Scientist: The target is NADPH-dependent 7-cyano-7-deazaguanine reductase from Campylobacter.

Target sequence: MRYGEKEIKEFDVENMEVWPNDAKNDYVIKITLPEFMCCCPRSGYPDFATIYLEYIPNKLVVELKAIKLYINTFMYRNVSHEASINEIYNTLKEKLDPKWIKVVGDFNPRGNVHTVIECRSDLVVPQ

Starting minibinder: SNEYDDEEFQEFLREFARSMSRMYERFEEEGGDEDLYLEVLVKLKALREIAKRYVDDPEEYREFMDLADEYEEKFEELYRRN

Structure prediction before any mutation:
């Protein structure tokens, strides 16, 4: 899938390309997406971040151009740091059905505040 | 529409320049990959649309648009060279 404005604006997660995982061993796939951008829901100005995706595949491996296209759909979104990373996490968890997944959004500082959002499938909330 | 102060605009310019510089370095390393070039163009178009909507000060708007034009020219020149 080629990059283009139309493809980004019309991207449908249901069509995100995936491949079979034929490996016999468990392994971790680590993907860094350094040019994440979304728009602040209050001001409209861009928030810039690096997305770190790590997962242990079950049956499916995501195609790299598809994940790049998906992430670029956020350029046009007015969405908070927390909401964007949680949406990405939930979407990829559902699409890939991995044995384990972590999505981290490391947002560039804004107003002297540095936000890092980490979603993990093994996160346990103390009782 | 949203209001903007000078500090927020300057943060935007710094982050924009950082992003463009990272993509330019990557573009140089990868030899002018067409998919990366198209990604840059889409990002520049999105940022121009955002600036048109949210940057109220005409001088700040012009400053951003001039910088965006400068980067677009740099990327186009490097792409043609490869």
């Amino acid at each position: 899938m080629r990059y283009g404005e139309k493809e980004i604006k019309e991207f449908d997660v249901e069509n995100m390309e995936v491949w079979p995982n034929d490996a016999k061993n468990d392994y971790v796939i680590k993907i860094t997406l350094p040019e994440f951008m979304c728009c602040c829901p209050r001001s409209g100005y861009p928030d810039f971040a690096t997305i770190y995706l790590e997962y242990i595949p079950n049956k499916l491996v995501v195609e790299l151009k598809a994940i790049k296209l998906y992430i670029n759909t956020f350029m046009y979104r007015n969405v908070s740091h927390e909401a964007s990373i949680n949406e990405i996490y939930n979407t990829l968890k559902e699409k890939l059905d991995p044995k384990w997944i972590k999505v981290v959004g490391d947002f560039n500082p804004r107003g002297n505040v540095h936000t890092v959002i980490e979603c993990r499938s093994d996160l346990v909330v103390p009782q | 529409s949203n209001e903007y102060d000078d500090e927020e605009f300057q943060e935007f310019l710094r982050e924009f320049a950082r992003s463009m510089s990272r993509m330019y370095e990557r573009f140089e390393e990868e030899g002018g990959d067409e998919d990366l070039y198209l990604e840059v163009l889409v990002k520049l178009k999105a940022l121009r649309e955002i600036a048109k909507r949210y940057v109220d000060d005409p001088e700040e708007y012009r400053e951003f648009m001039d910088l965006a034009d400068e980067y677009e020219e740099k990327f186009e020149e490097l792409y043609r060279r490869n």

All structures and outcomes here are computed rather than measured, with each edit judged by how a model rates the predicted interface.

What does p.Lys43Gln do in the binder's second helix?

Colleague: Computed binding goes down sharply. Lys43 forms a salt bridge with the target's Glu35, hydrogen-bonds to its backbone and lies against target Met75. With glutamine, the model cannot place the binder reliably. A shorter, neutral side chain cannot make that salt bridge, which may explain the drop.

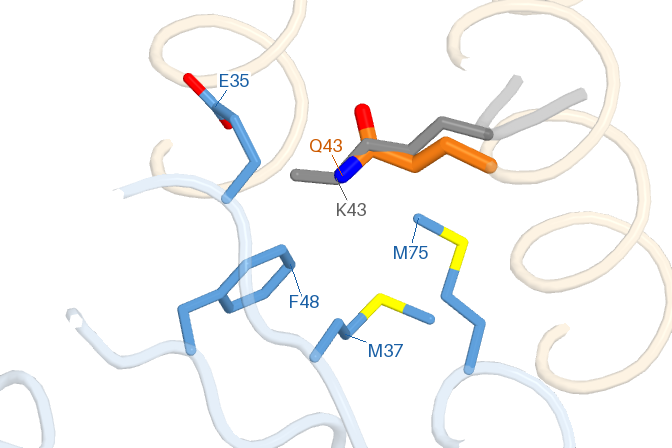
Binder edit p.Lys43Gln near target Glu35, Met37, Phe48 and Met75, with the old side chain gray, the new one orange and target residues blue. Each close-up shows one of several predicted models, with close polar atoms joined by dashes; only those that persist from model to model count as bonds in the text.

Scientist: And p.Glu39Gln, one turn earlier?

Colleague: It underperforms the starting design in silico. Glu39 rests against the target's Tyr3 and pairs with its Lys68, while the glutamine version has no dependable pose. Glutamine keeps the shape but gives up the charge, perhaps gaining nothing in return.

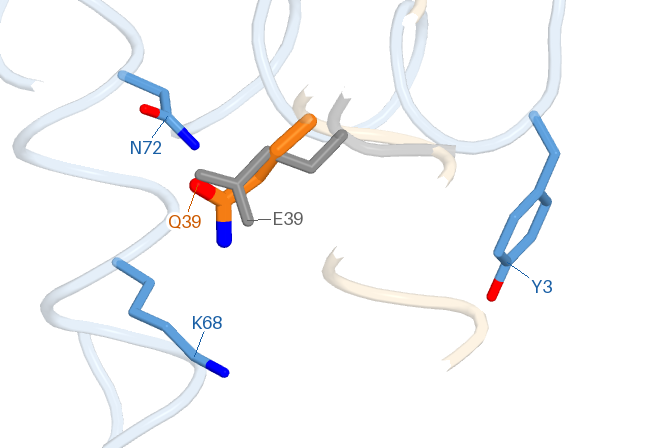
Binder edit p.Glu39Gln with target Tyr3, Lys68 and Asn72.

Scientist: What about p.Glu49Leu, farther along that helix?

Colleague: The design is far less likely to bind, by the model. Glu49 sits near the target's Glu5, so removing its charge might seem to relieve a repulsion. Yet leucine leaves the binder's placement uncertain, and the contacts do not explain why.

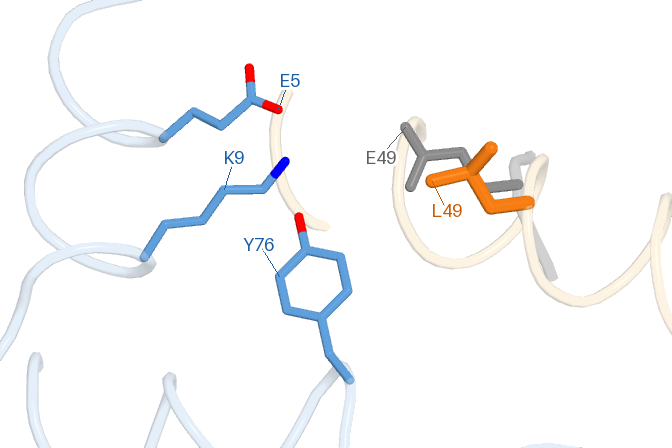
Binder edit p.Glu49Leu beside target Glu5, Lys9 and Tyr76.

Scientist: How does p.Glu49Phe compare?

Colleague: It is also inferior to the start by the score, though less severely, and again no trustworthy complex emerges. Both hydrophobic replacements remove the like charge near target Glu5 and both lose, suggesting that this position prefers a polar or acidic residue.

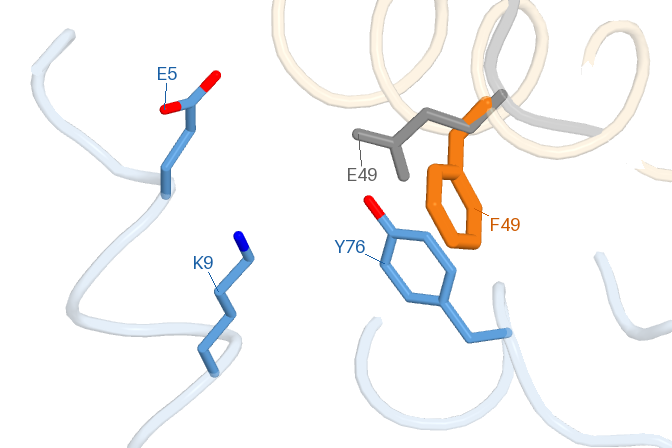
Binder edit p.Glu49Phe beside target Glu5, Lys9 and Tyr76.

Scientist: What happens with p.Tyr24Leu + p.Glu39Leu?

Colleague: The pair is predicted to boost binding and becomes the template for further edits. Position 24, in the first helix, has no stable target contact before or after. Leu39 gives up the salt bridge to target Lys68, keeps touching Tyr3 and adds Asn72. Elsewhere, binder Ser19 and Arg22 lose their bonds to target Glu35, and binder Arg26 moves clear of Lys68's like charge.

Nonpolar packing may repay the lost charge at 39 in a way glutamine cannot, but neither edit is tested alone.

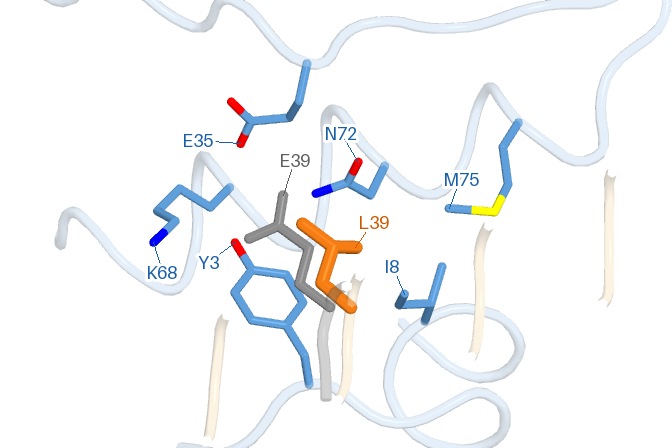
Binder edit p.Glu39Leu among target Tyr3, Ile8, Glu35, Lys68, Asn72 and Met75.

Scientist: Starting from that template, what about p.Leu47Ile + p.Val55Met?

Colleague: Computed binding goes down. In the second helix, Leu47 touches the target's Met37 and Pro46, whereas isoleucine keeps Met37 and trades Pro46 for Phe48. In the following loop, Met55 meets target Tyr45 just as valine does. Isoleucine branches closer to the backbone and may fit less well, though either edit could be responsible.

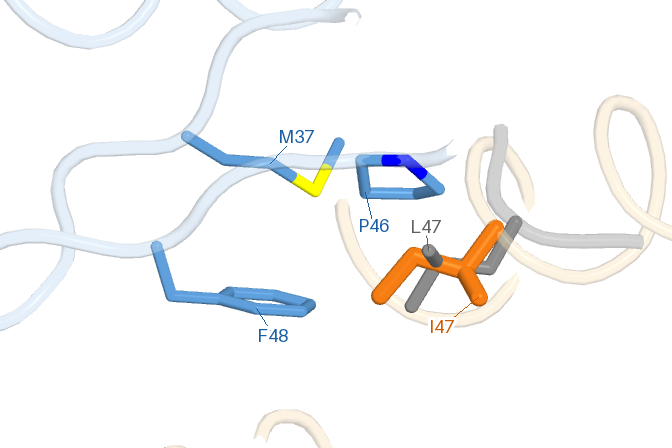
Binder edit p.Leu47Ile with target Met37, Pro46 and Phe48.

Scientist: How does p.Glu11Tyr + p.Phe12Leu + p.Glu34Asp fare?

Colleague: It is about level by the score, so the template stays. In the first helix, Tyr11 keeps contact with target Arg110 and adds Phe48, but loses glutamate's hydrogen bond to the Gly111 backbone. Leu12 covers target Tyr45 and Pro46 as phenylalanine does. The shorter Asp34, in the second helix, loses a salt bridge to target Arg2, while binder Ser19 and Arg22 regain their bonds to target Glu35. These gains and losses may cancel.

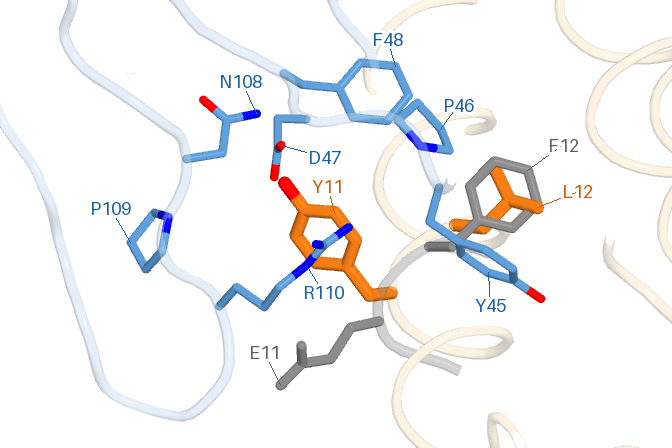
Binder edits p.Glu11Tyr + p.Phe12Leu near target Tyr45, Pro46, Phe48 and Arg110.

Scientist: And p.Phe12Tyr + p.Lys45Glu?

Colleague: That design is much less likely to bind, by the model, which finds no convincing arrangement. In the template, Phe12 lies on target Tyr45 and Pro46, and Lys45, in the second helix, forms a salt bridge with target Glu5. Glutamate would turn that attraction into repulsion, and tyrosine would add a hydroxyl to a nonpolar contact. Either could hurt.

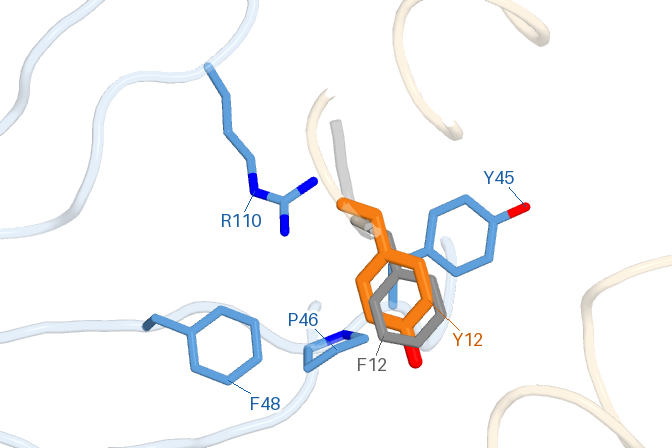
Binder edit p.Phe12Tyr near target Tyr45, Pro46, Phe48 and Arg110.

Scientist: What comes of p.Phe16Met + p.Ser19Leu, both in the first helix?

Colleague: They underperform the template in silico. Phe16 only grazes the target's Phe48, and methionine makes no lasting contact. Leu19 keeps serine's contact with Phe48 and also presses against target Glu35, while binder Leu47 loses target Pro46. A larger, greasy side chain may be unwelcome beside an acid, although the two effects cannot be separated.

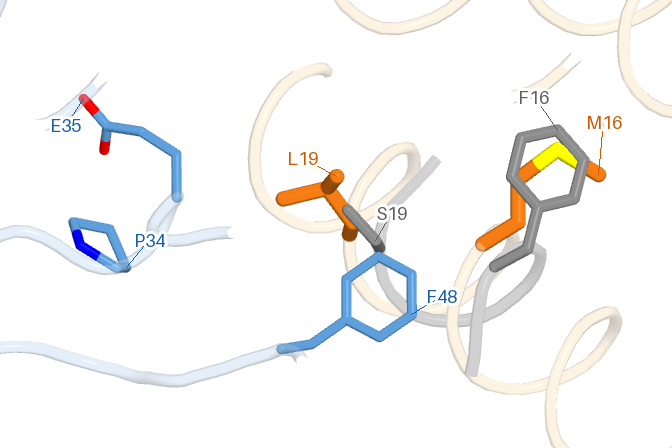
Binder edits p.Phe16Met + p.Ser19Leu with target Pro34, Glu35 and Phe48.

Scientist: What about p.Glu11Val + p.Phe16Tyr + p.Lys45Arg?

Colleague: Computed binding falls steeply, and the pose becomes unreliable. Valine cannot make Glu11's side-chain hydrogen bond to target Gly111, and Tyr16 adds a hydroxyl near target Phe48. Arginine preserves Lys45's positive charge opposite target Glu5, but with a bulkier tip. Keeping that charge does not protect this combination, and the cause remains open.

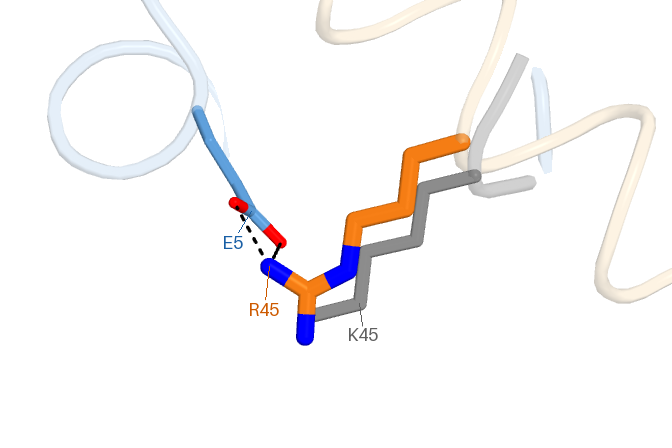
Binder edit p.Lys45Arg with target Glu5.

Scientist: And p.Glu11Val + p.Arg22Phe + p.Arg26Glu, all in the first helix?

Colleague: This set is predicted to diminish binding. Val11 loses the bond to target Gly111 and only brushes Arg110. Both arginines make just glancing contacts in the template. Phe22 now settles on target Pro34, and Glu26 pairs with target Lys68 but also approaches the negative Glu35. The new contacts may not offset that repulsion and the looser hold at position 11.

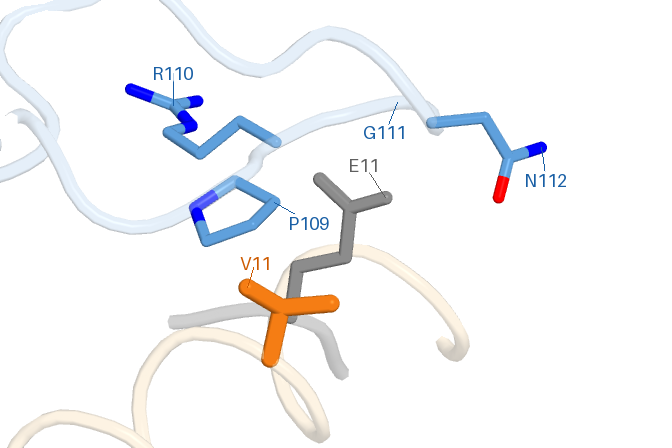
Binder edit p.Glu11Val beside target Pro109, Arg110, Gly111 and Asn112.

Scientist: How does p.Glu15Lys + p.Leu39Phe + p.Lys43Asn turn out?

Colleague: It is far inferior by the score, with no credible pose. Three contact points change together: Glu15 in the first helix touches target Phe48 and hydrogen-bonds to Asn108, Leu39 lies against target Tyr3 and Asn72, and Lys43 bonds to the backbone of target Glu35. Losing Lys43 fits the earlier glutamine result, but the charge reversal at 15 or the bulk at 39 could also contribute.

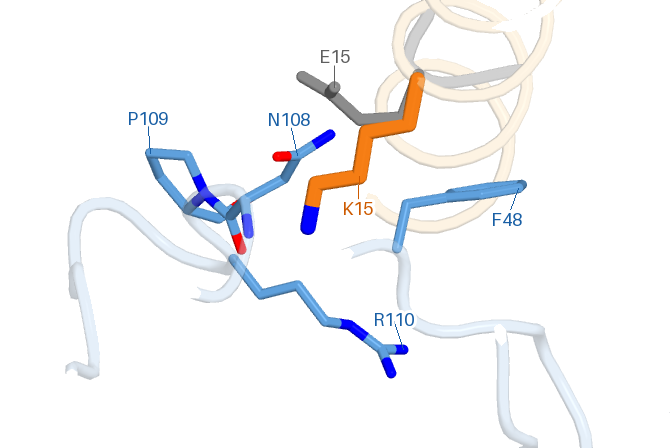
Binder edit p.Glu15Lys, overlaid on the template's pose, with target Phe48, Asn108, Pro109 and Arg110.

Scientist: What does p.Tyr54Gln do at the end of the second helix?

Colleague: Computed binding goes up, and this design becomes the template. Tyrosine rests on the target's Ser43 and Gly44, while glutamine rests on Gly44 and Tyr45. Binder Arg22 also gains a hydrogen bond to target Thr50. The edit stands alone, so it earns the credit. A slimmer, flexible, polar side chain may follow this stretch of target backbone better than a ring.

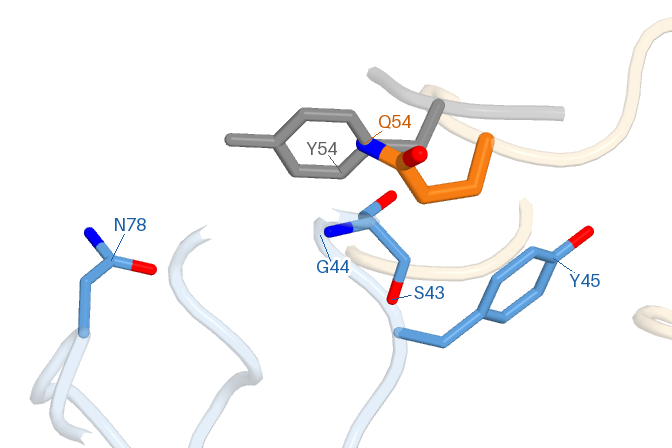
Binder edit p.Tyr54Gln with target Ser43, Gly44, Tyr45 and Asn78.

Scientist: With Gln54 in place, what about p.Glu8Leu + p.Glu15Arg + p.Val42Gln?

Colleague: The design is less likely to bind, by the model. In the first helix, Leu8 keeps target Tyr45 but loses glutamate's hydrogen bond to Ser43 and salt bridge to Arg110. Arg15 trades the bond to target Asn108 for a salt bridge with Asp47 and a bond to the Pro46 backbone, but brings positive charge near Arg110. In the second helix, Gln42 bonds to the backbone of target Glu5 while losing valine's contacts with Gly4 and Met75.

Removing two acids near Arg110 is a plausible cost, as is the lost packing.

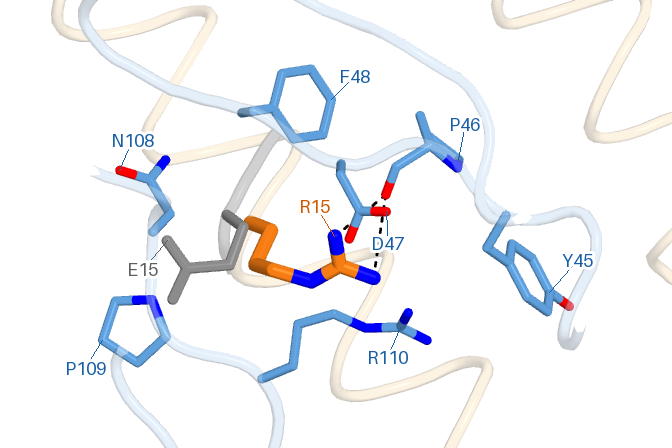
Binder edit p.Glu15Arg among target Pro46, Asp47, Phe48, Asn108 and Arg110.

Scientist: And p.Arg53Thr, late in the second helix?

Colleague: Computed binding is essentially unchanged, and the template keeps its arginine. Arg53 only skims the target's Cys39 and Gly44, and threonine has no consistent contact, so there is probably little to lose.

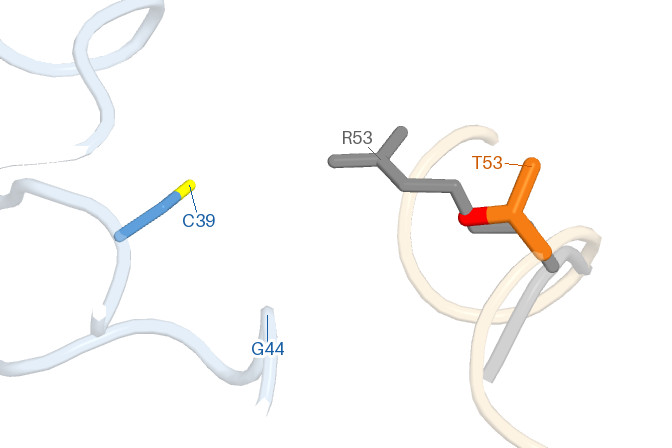
Binder edit p.Arg53Thr near target Cys39 and Gly44.

Scientist: What is the result of p.Phe9Tyr + p.Phe16Met + p.Ala46Val?

Colleague: It outperforms the template in silico and replaces it. In the first helix, positions 9 and 16 stay in faint contact with target Tyr45 and Phe48, respectively. In the second, Ala46 hardly reaches target Met37, Met75 and Tyr76, whereas valine sits against Met37 and Tyr76. Binder Ile50 also gains target Tyr45, while Arg22 loses its bond to Thr50. Valine filling a hydrophobic gap is the likeliest explanation, though no design isolates it.

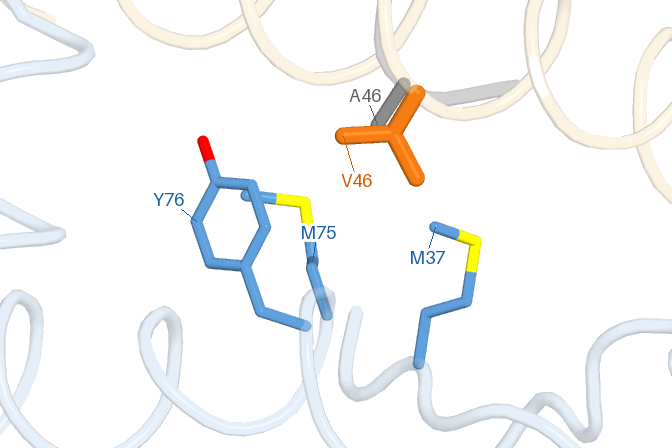
Binder edit p.Ala46Val with target Met37, Met75 and Tyr76.

Scientist: Which design is best overall?

Colleague: That last one, carrying p.Phe9Tyr + p.Phe16Met + p.Tyr24Leu + p.Glu39Leu + p.Ala46Val + p.Tyr54Gln. It is far superior to the start by the score, and its interface is confidently predicted.

Final sequence: SNEYDDEEYQEFLREMARSMSRMLERFEEEGGDEDLYLLVLVKLKVLREIAKRQVDDPEEYREFMDLADEYEEKFEELYRRN

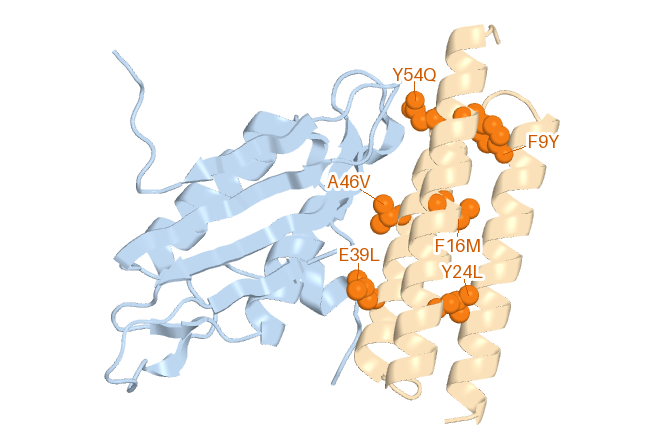
The whole final complex, with the target pale blue, the binder pale orange and side chains that differ from the start as orange spheres.

Scientist: So what does this target want from a binder?

Colleague: The predictions favor a nonpolar core with well-placed charges around it. On the binder's second helix, that means Leu39 against target Asn72, Val42 against Gly4 and Glu5, Val46 and Leu47 against Met37, and Ile50 against Cys39, Tyr45 and Pro46. Binder Lys43 pairs with target Glu35, and Lys45 with Glu5. The polar Gln54 hydrogen-bonds to the target backbone around Ser43 and Tyr45.

On the first helix, they favor a hydrophobic residue at 12 over target Tyr45 and Pro46, a small polar one at 19 beside target Glu35, and glutamates at 8, 11 and 15 toward the target's Tyr45, Arg110 and Asn108.

They argue against replacing binder Lys43 with a neutral amide, putting glutamine at 39 or making Glu49 hydrophobic. Less certainly, since these changes come only in combinations, they disfavor an acid at 45, a positive charge at 15 and valine at 11.